Substitutions in a minibinder against 7,8-dihydroneopterin aldolase

The target was a bacterial 7,8-dihydroneopterin aldolase.

Target sequence: MKGTILLEGLEIECIVGIHPHERSEPQKLFVDVELDRDFDAAQATEDVEHTVDYVDLAQALTDLAVRGRFRLIETFAERAAEMIIETFRADRVGLEVKKPAAVPRARWAAVKVERFA

Starting minibinder: QKRKEYTREQRRARIKLVLGAFLVLRFLKAGETKEAAEERRELEKLAKEQGLEGQMEVVTIIGENADKIEENEDVFDLYMSALRSGDASALLQ

Structure prediction before any mutation:
């Protein structure tokens, strides 16, 4: 049985953006992740080793963003989706990255990316 | 081949090795060779501590082939698959 695992609203404080003040002042990003997986192995064994550890997922995303110091959220989103596919063995990863205060009068600007295994 | 079972610590180390490969590629693309070398050194220490030398061998090869990997998605997928398995044999042709 195919299913989707969600991690929504992950807050990451990191350097992101191209403007000079953005290169020295951390900003808050919000990340939503969708992982499409086959649940059969986890269902058959009830083994956490056959499912996604949400803490590890959040930590990996946070580490990539913080250490990567990306200029564009598109680049971070693409690299994050690639990393998740390789690390957590998902069939499909969907990612949305929101950057608050990016545009006056908009609550955020966002990108969505999708990667298949 | 039987699927290798990993301890919880080894699983977390494998995550760090994959993340580390992505960081090495990013640092090298940015010309940050000192940062790439520091990351590789830390990953080598972690891999030795956790018995993941096969995965570390692949990380090393990824760093040595960063330009080729950045230019071709099929090559990227090949190297990432080898990283997941810890088996560099397909890359050594």
């Amino acid at each position: 049985m195919k299913g989707t695992i969600l991690l929504e609203g992950l807050e990451i404080e990191c350097i992101v953006g191209i403007h000079p003040h953005e290169r020295s002042e951390p900003q808050k990003l919000f990340v939503d992740v969708e992982l499409d997986r086959d649940f059969d192995a986890a269902q058959a064994t009830e083994d956490v080793e056959h499912t996604v550890d949400y803490v590890d997922l959040a930590q990996a995303l946070t580490d990539l963003a913080v250490r990567g110091r990306f200029r564009l959220i598109e680049t971070f989103a693409e690299r994050a989706a690639e990393m998740i596919i390789e690390t957590f063995r998902a069939d499909r990863v969907g990612l949305e990255v929101k950057k608050p205060a990016a545009v006056p009068r908009a609550r955020w600007a966002a990108v969505k990316v999708e990667r298949f295994a | 081949q039987k699927r290798k079972e990993y301890t919880r610590e080894q699983r977390r180390a494998r995550i760090k090795l994959v993340l580390g490969a992505f960081l090495v590629l990013r640092f090298l693309k940015a010309g940050e060779t000192k940062e790439a070398a520091e990351e590789r050194r830390e990953l080598e220490k972690l891999a030795k501590e956790q018995g993941l030398e096969g995965q570390m061998e692949v990380v090393t090869i990824i760093g040595e082939n960063a330009d080729k990997i950045e230019e071709n998605e099929d090559v990227f997928d090949l190297y990432m698959s080898a990283l997941r398995s810890g088996d560099a044999s397909a890359l050594l042709q």

Nothing was measured in a laboratory, and every structure and outcome described here was a computed prediction.

The first step, F22Y, was computed to be strongly unfavorable. Phe22, in the binder's first helix, had rested against target Arg79, Glu82 and Met83, and with tyrosine there the binder could not be placed reliably. Tyrosine adds only a hydroxyl, so this site may lack either the room or a hydrogen-bond partner for it. The starting design remained the parent sequence, the best so far and the basis for the next step.

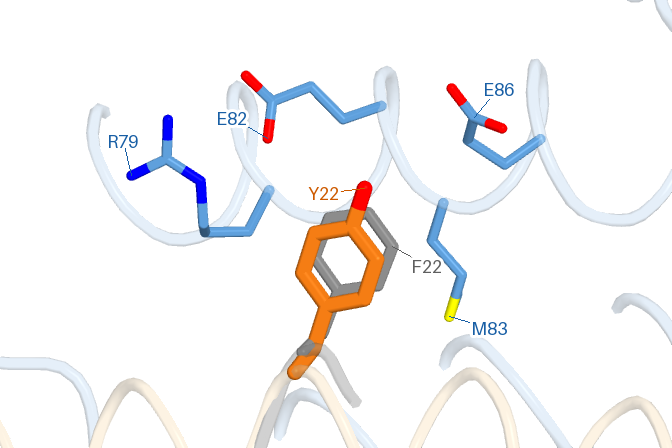
F22Y beside target Arg79, Glu82, Met83 and Glu86, with the old side chain in gray, the new one in orange and target residues in blue. Here and below, any dashes link polar atoms that lie close in one sampled model; the discussion ignores those that don't recur across predictions.

The next step combined L23R with R84D and gave a large predicted loss. Binder Leu23 had lain against target Arg67, while Arg84, in the fourth helix, had formed a salt bridge with target Glu86 despite the nearby positive charge of target Arg89. The variant had no dependable binding arrangement. Each substitution could have introduced repulsion, arginine against Arg67 or aspartate against Glu86, and their effects could not be separated. Both were dropped.

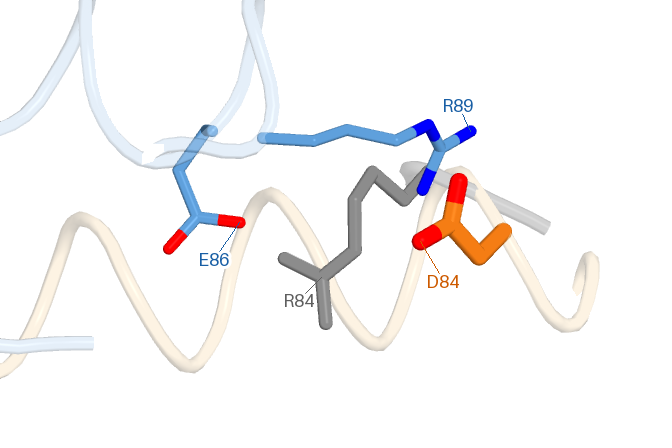
R84D with target Glu86 and Arg89, the variant superimposed on the earlier design's pose.

With V18K, the design came out far behind in the prediction. Val18, in the first helix, had only grazed target Met83, Glu86 and Thr87, yet lysine left the binder's placement uncertain. A long, charged side chain was probably hard to accommodate beside the methionine, even with a glutamate nearby. Valine stayed.

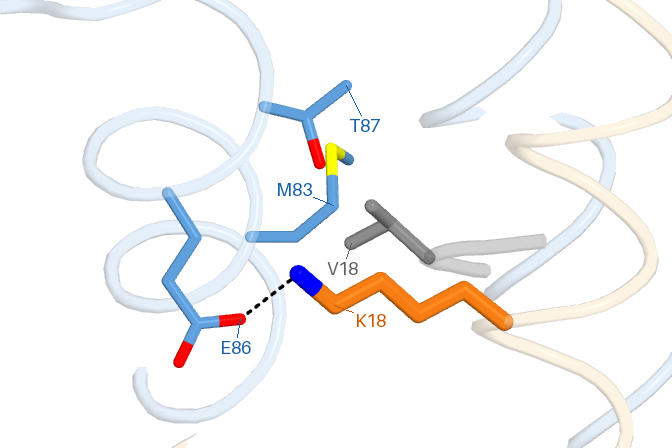
V18K with target Met83, Glu86 and Thr87.

The L19V variant was expected to be a stronger binder. Leu19, in the first helix, had packed against target Asp63, Leu64 and Met83, and valine kept these contacts while adding Ala60. Elsewhere, binder Lys16 gained a salt bridge with target Asp63, and binder Leu23 reached target Leu64. The shorter hydrophobic side chain may have let the helix settle closer to the target. This variant became the parent sequence.

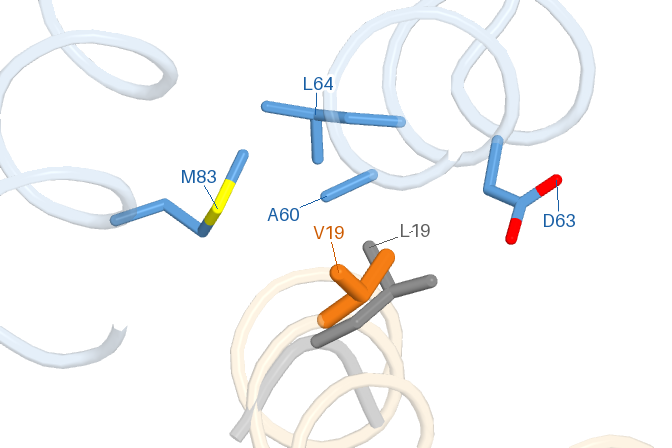
L19V with target Ala60, Asp63, Leu64 and Met83.

R26Y, further along the same helix, was superior by the score. Arg26 had hydrogen-bonded to the backbone of target Gly68 and Arg69 and leaned on Gly68 and Phe70. Tyrosine gave up those bonds and lay against target Phe70 and Thr75. Binder Phe22 also gained contact with target Glu86, and binder Phe27 with target Gly68. An uncharged aromatic ring plausibly suited a site that offers a phenylalanine amid several arginines. The substitution was carried forward alongside L19V.

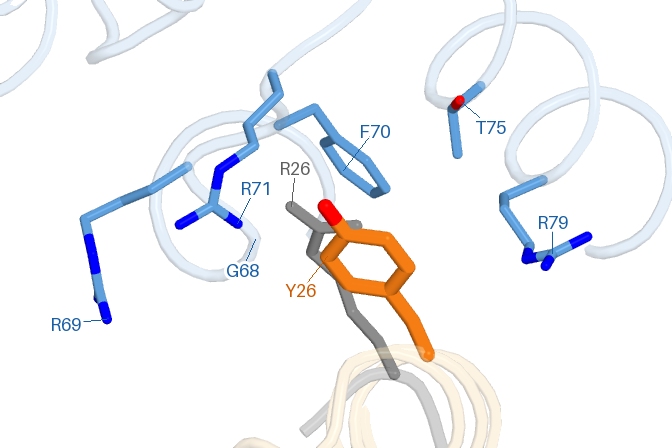
R26Y with target Gly68, Arg69, Phe70, Arg71, Thr75 and Arg79.

E38A was computed to be highly unfavorable. Glu38, in the binder's second helix, had no persistent contact with the target, but the alanine variant yielded no trustworthy model of the complex. The contacts did not explain this, although an effect on the binder's own structure or overall charge was possible. The parent sequence was retained.

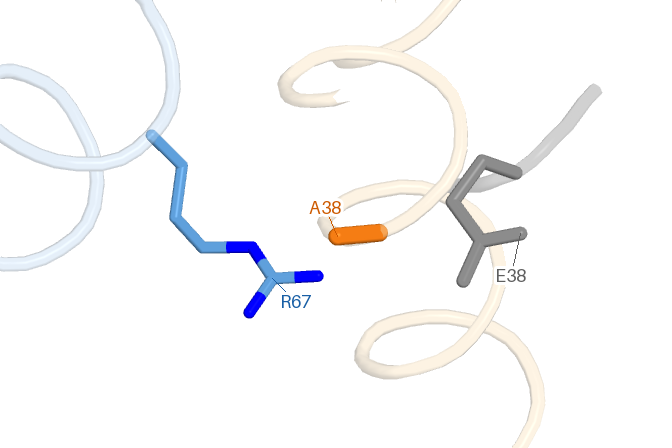
E38A with target Arg67, the variant overlaid on the earlier design's pose.

E70D produced a large predicted loss. Glu70, in the third helix, had been in marginal contact with target Arg79, and aspartate made no lasting contact at all. The binder shifted on the target, and its Lys16 lost the salt bridge to target Asp63. Aspartate has the same charge but is one methylene shorter, so reach may have mattered, as may its poorer fit in helices. Glutamate was kept.

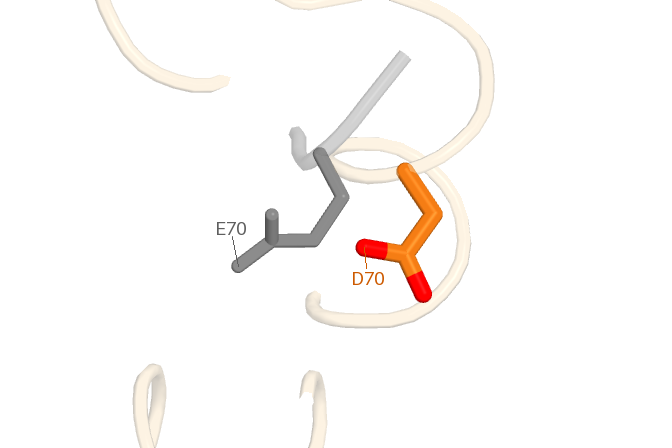
E70D, with the old binder laid onto the new pose and no target residue near enough to draw.

L28H and A30M, made together in the first helix, came out ahead in the prediction. Neither original residue had touched the target consistently, and His28 did not either. Met30 brushed target Arg71, and binder Tyr26 now also packed against target Arg79. The longer methionine may have extended the edge of the interface, or the pair may have adjusted how the helix sat, but neither substitution could be credited alone. Both entered the parent sequence.

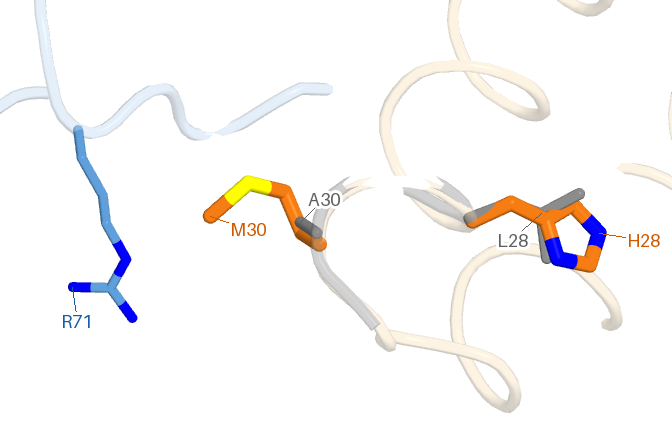
A30M and L28H with target Arg71.

The step pairing R41K with A90R was computed to be about neutral. Binder position 41, in the second helix, and position 90, in a loop near the C terminus, had no stable target contact before or after. That was consistent with two sites lying outside the interface, and the pair was not adopted.

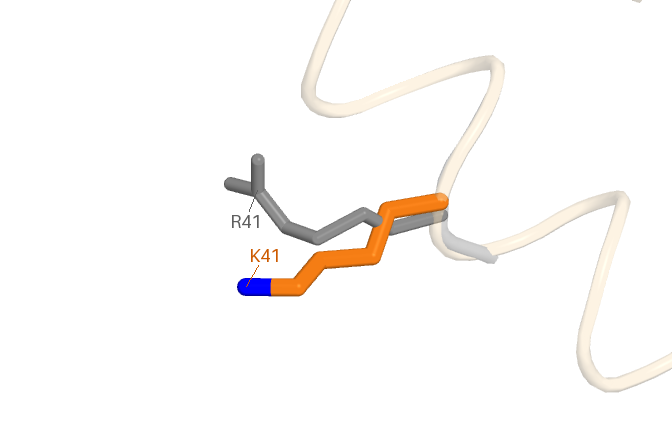
R41K, with no target residue close enough to be drawn.

M80I was inferior by the score. Met80, in the fourth helix, had packed against target Glu86, and isoleucine did so too. Binder Phe76 gained contact with target Glu82, but binder Tyr26 lost its contact with target Arg79. The stiffer, β-branched isoleucine may have fitted less easily than flexible methionine, disturbing the packing nearby. The parent sequence kept Met80.

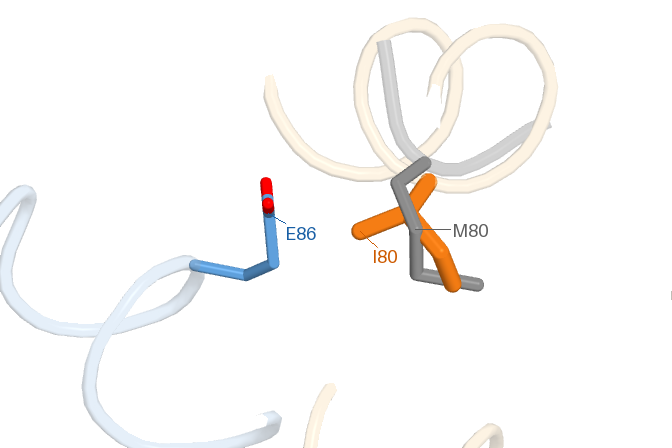
M80I with target Glu86.

The variant carrying both M80I and S85D was expected to be a weaker binder than the parent sequence. Ile80 again lay against target Glu86, and Asp85 just reached target Arg89, where the serine had made no regular contact. Binder Arg14 gained a salt bridge with target Glu49, and binder Arg84 a hydrogen bond to the backbone of target Glu86. However, the salt bridge between binder Glu70 and target Arg79 was lost. The new polar contacts apparently did not make up for the isoleucine, and both substitutions were discarded.

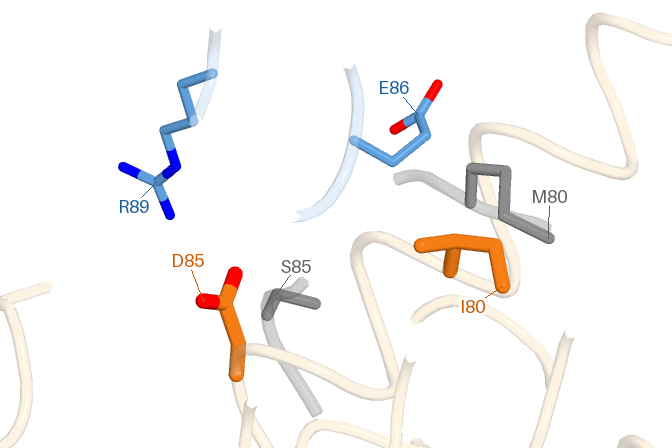
M80I and S85D with target Glu86 and Arg89.

E9A with D77S left the prediction essentially level. Glu9, in the first helix, and Asp77, in the fourth, had no sustained target contacts in the parent sequence, and their replacements made none. Removing the two negative charges seemed to matter little, and the parent sequence stood.

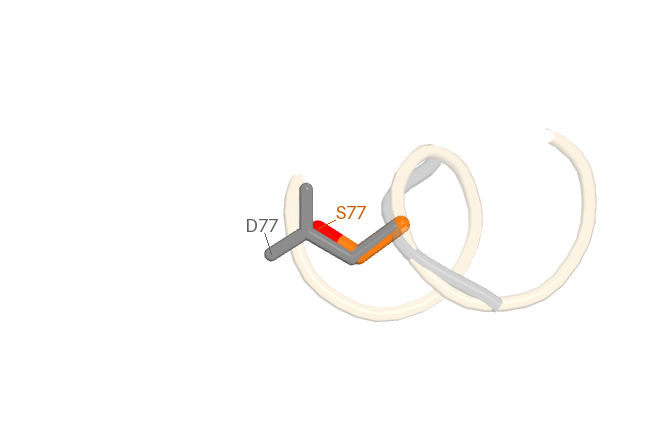
D77S, with no target residue within drawing distance.

K29A brought no clear predicted gain or loss. Lys29, in the first helix, had sat near the like charge of target Arg79. Alanine removed that pairing and touched the arginine only lightly, while binder Arg12 gained a salt bridge with target Asp53. The repulsion may have been mild, since an exposed lysine can bend away into solvent. The substitution was not kept.

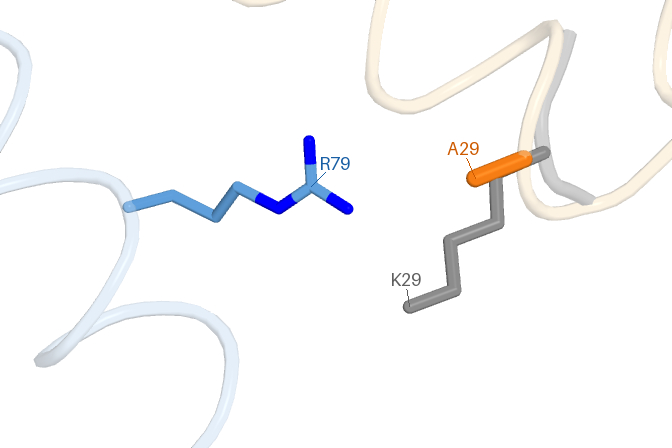
K29A with target Arg79.

Together, I15P and L23Q were computed to be severely unfavorable. Binder Ile15 had packed against target Asp56, Thr87 and Phe88, and Leu23 against target Leu64 and Arg67. No reliable arrangement of the complex emerged for the variant. Proline lacks the backbone NH needed for helical hydrogen bonding and could have distorted the first helix, while glutamine made a hydrophobic contact polar. Either might have been responsible, and both were rejected.

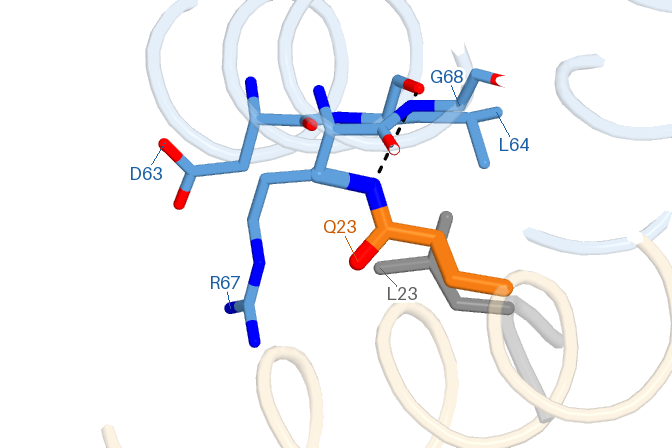
L23Q with target Asp63, Leu64, Arg67 and Gly68.

D77S alone came out about even with the parent sequence. Neither aspartate nor serine at this fourth-helix position held a contact with the target. The result suggested that the earlier pairing with E9A had not concealed two opposing effects. Asp77 remained.

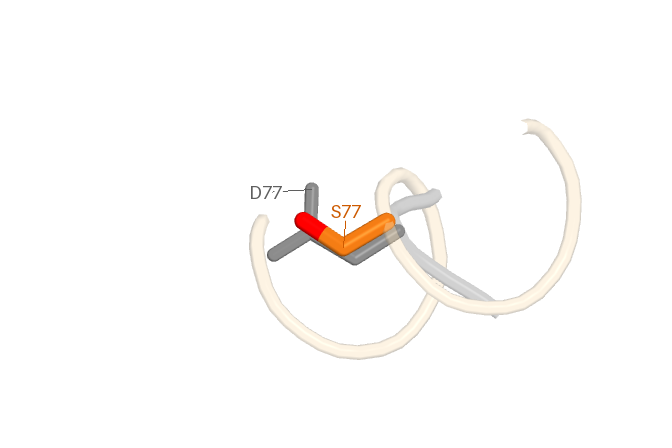
D77S, with no target residue near enough to show.

Y26L was far inferior by the score. Binder Tyr26 had spanned target Phe70, Thr75 and Arg79, whereas leucine lay against Gly68 and Phe70. Binder Phe27 lost its contact with target Gly68, although binder Arg11 gained a salt bridge with target Asp56. Since tyrosine outperformed both arginine and leucine, the likely advantage was a broad ring able to reach Thr75 and Arg79, which hydrophobicity alone could not supply. Tyrosine was retained.

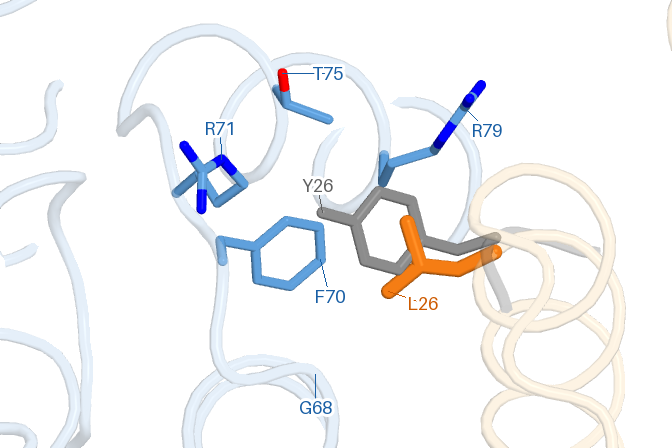
Y26L with target Gly68, Phe70, Arg71, Thr75 and Arg79.

F76P led to a large predicted loss. Binder Phe76 had made only faint contact with target Glu86, and proline lost even that. So small a contact hardly explained the result. More probably, proline disturbed the fourth helix, which also carries Met80 and Arg84, or removed a ring that supported the binder's fold. The substitution was dropped.

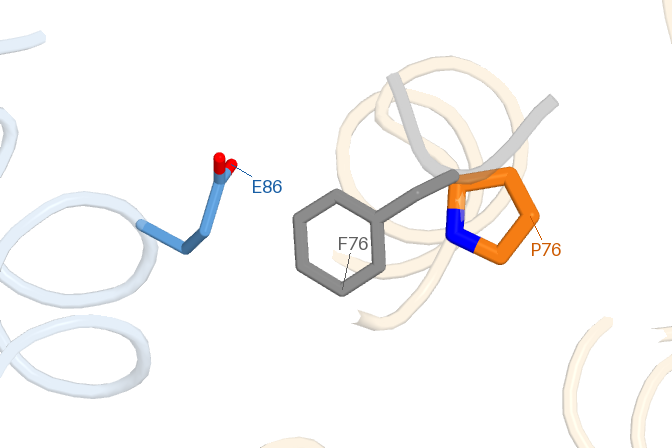
F76P with target Glu86.

E5D was computed to make little difference. Glu5, in the binder's N-terminal loop, had been near the like charge of target Glu49, and the shorter aspartate had no regular target contact. Any repulsion in this peripheral loop was presumably weak, and the parent sequence was unchanged.

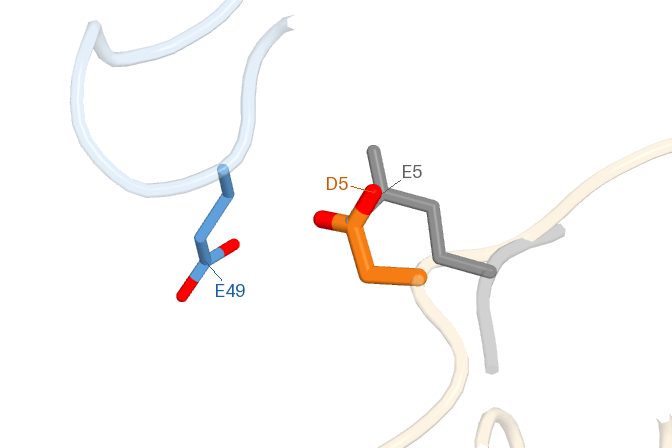
E5D with target Glu49.

The best design overall carried L19V, R26Y, L28H and A30M. It came out far ahead of the starting design in the prediction, and its interface was modelled with confidence.

Final minibinder: QKRKEYTREQRRARIKLVVGAFLVLYFHKMGETKEAAEERRELEKLAKEQGLEGQMEVVTIIGENADKIEENEDVFDLYMSALRSGDASALLQ

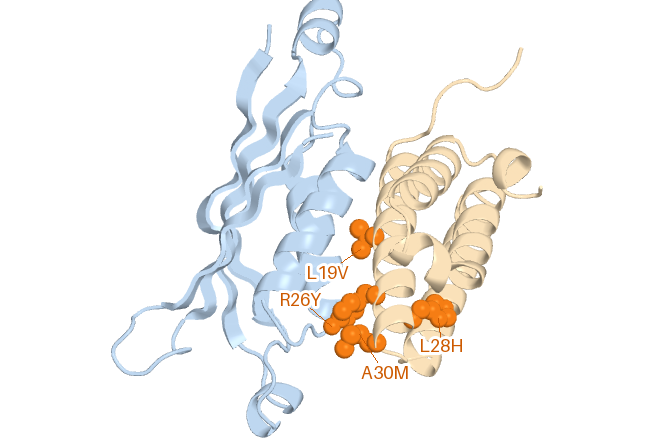
The whole final complex, with the target in pale blue, the binder in pale orange and side chains that differ from the start as orange spheres.

The predictions favored a binder that lays a largely hydrophobic helix face along this target. In the first helix, Ile15 met target Asp56, Thr87 and Phe88, and a compact valine at position 19 fitted among target Ala60, Asp63, Leu64 and Met83. Position 22 did best with phenylalanine against target Glu82, Met83 and Glu86, and position 26 with tyrosine against target Phe70, Thr75 and Arg79. Leu23 covered target Leu64 and Arg67, though it was never changed alone, and neither was Ile15. In the fourth helix, methionine was preferred to isoleucine at position 80, and the His28 and Met30 pair helped at the interface edge.

Complementary charges surrounded this core in the model. Binder Arg8, Arg11, Arg12, Lys16 and Arg84 paired with target Asp53, Glu49, Asp56, Asp63 and Glu86, respectively, while binder Glu39 and Glu70 paired with target Arg67 and Arg79. The predictions argued against adding polar or charged groups to the hydrophobic face, placing proline in the contacting helices, shortening Glu70 or replacing Glu38 with alanine. Relieving like-charge pairs at the periphery brought no clear benefit, and the predictions gave more weight to the size and shape of the side chains along the first helix.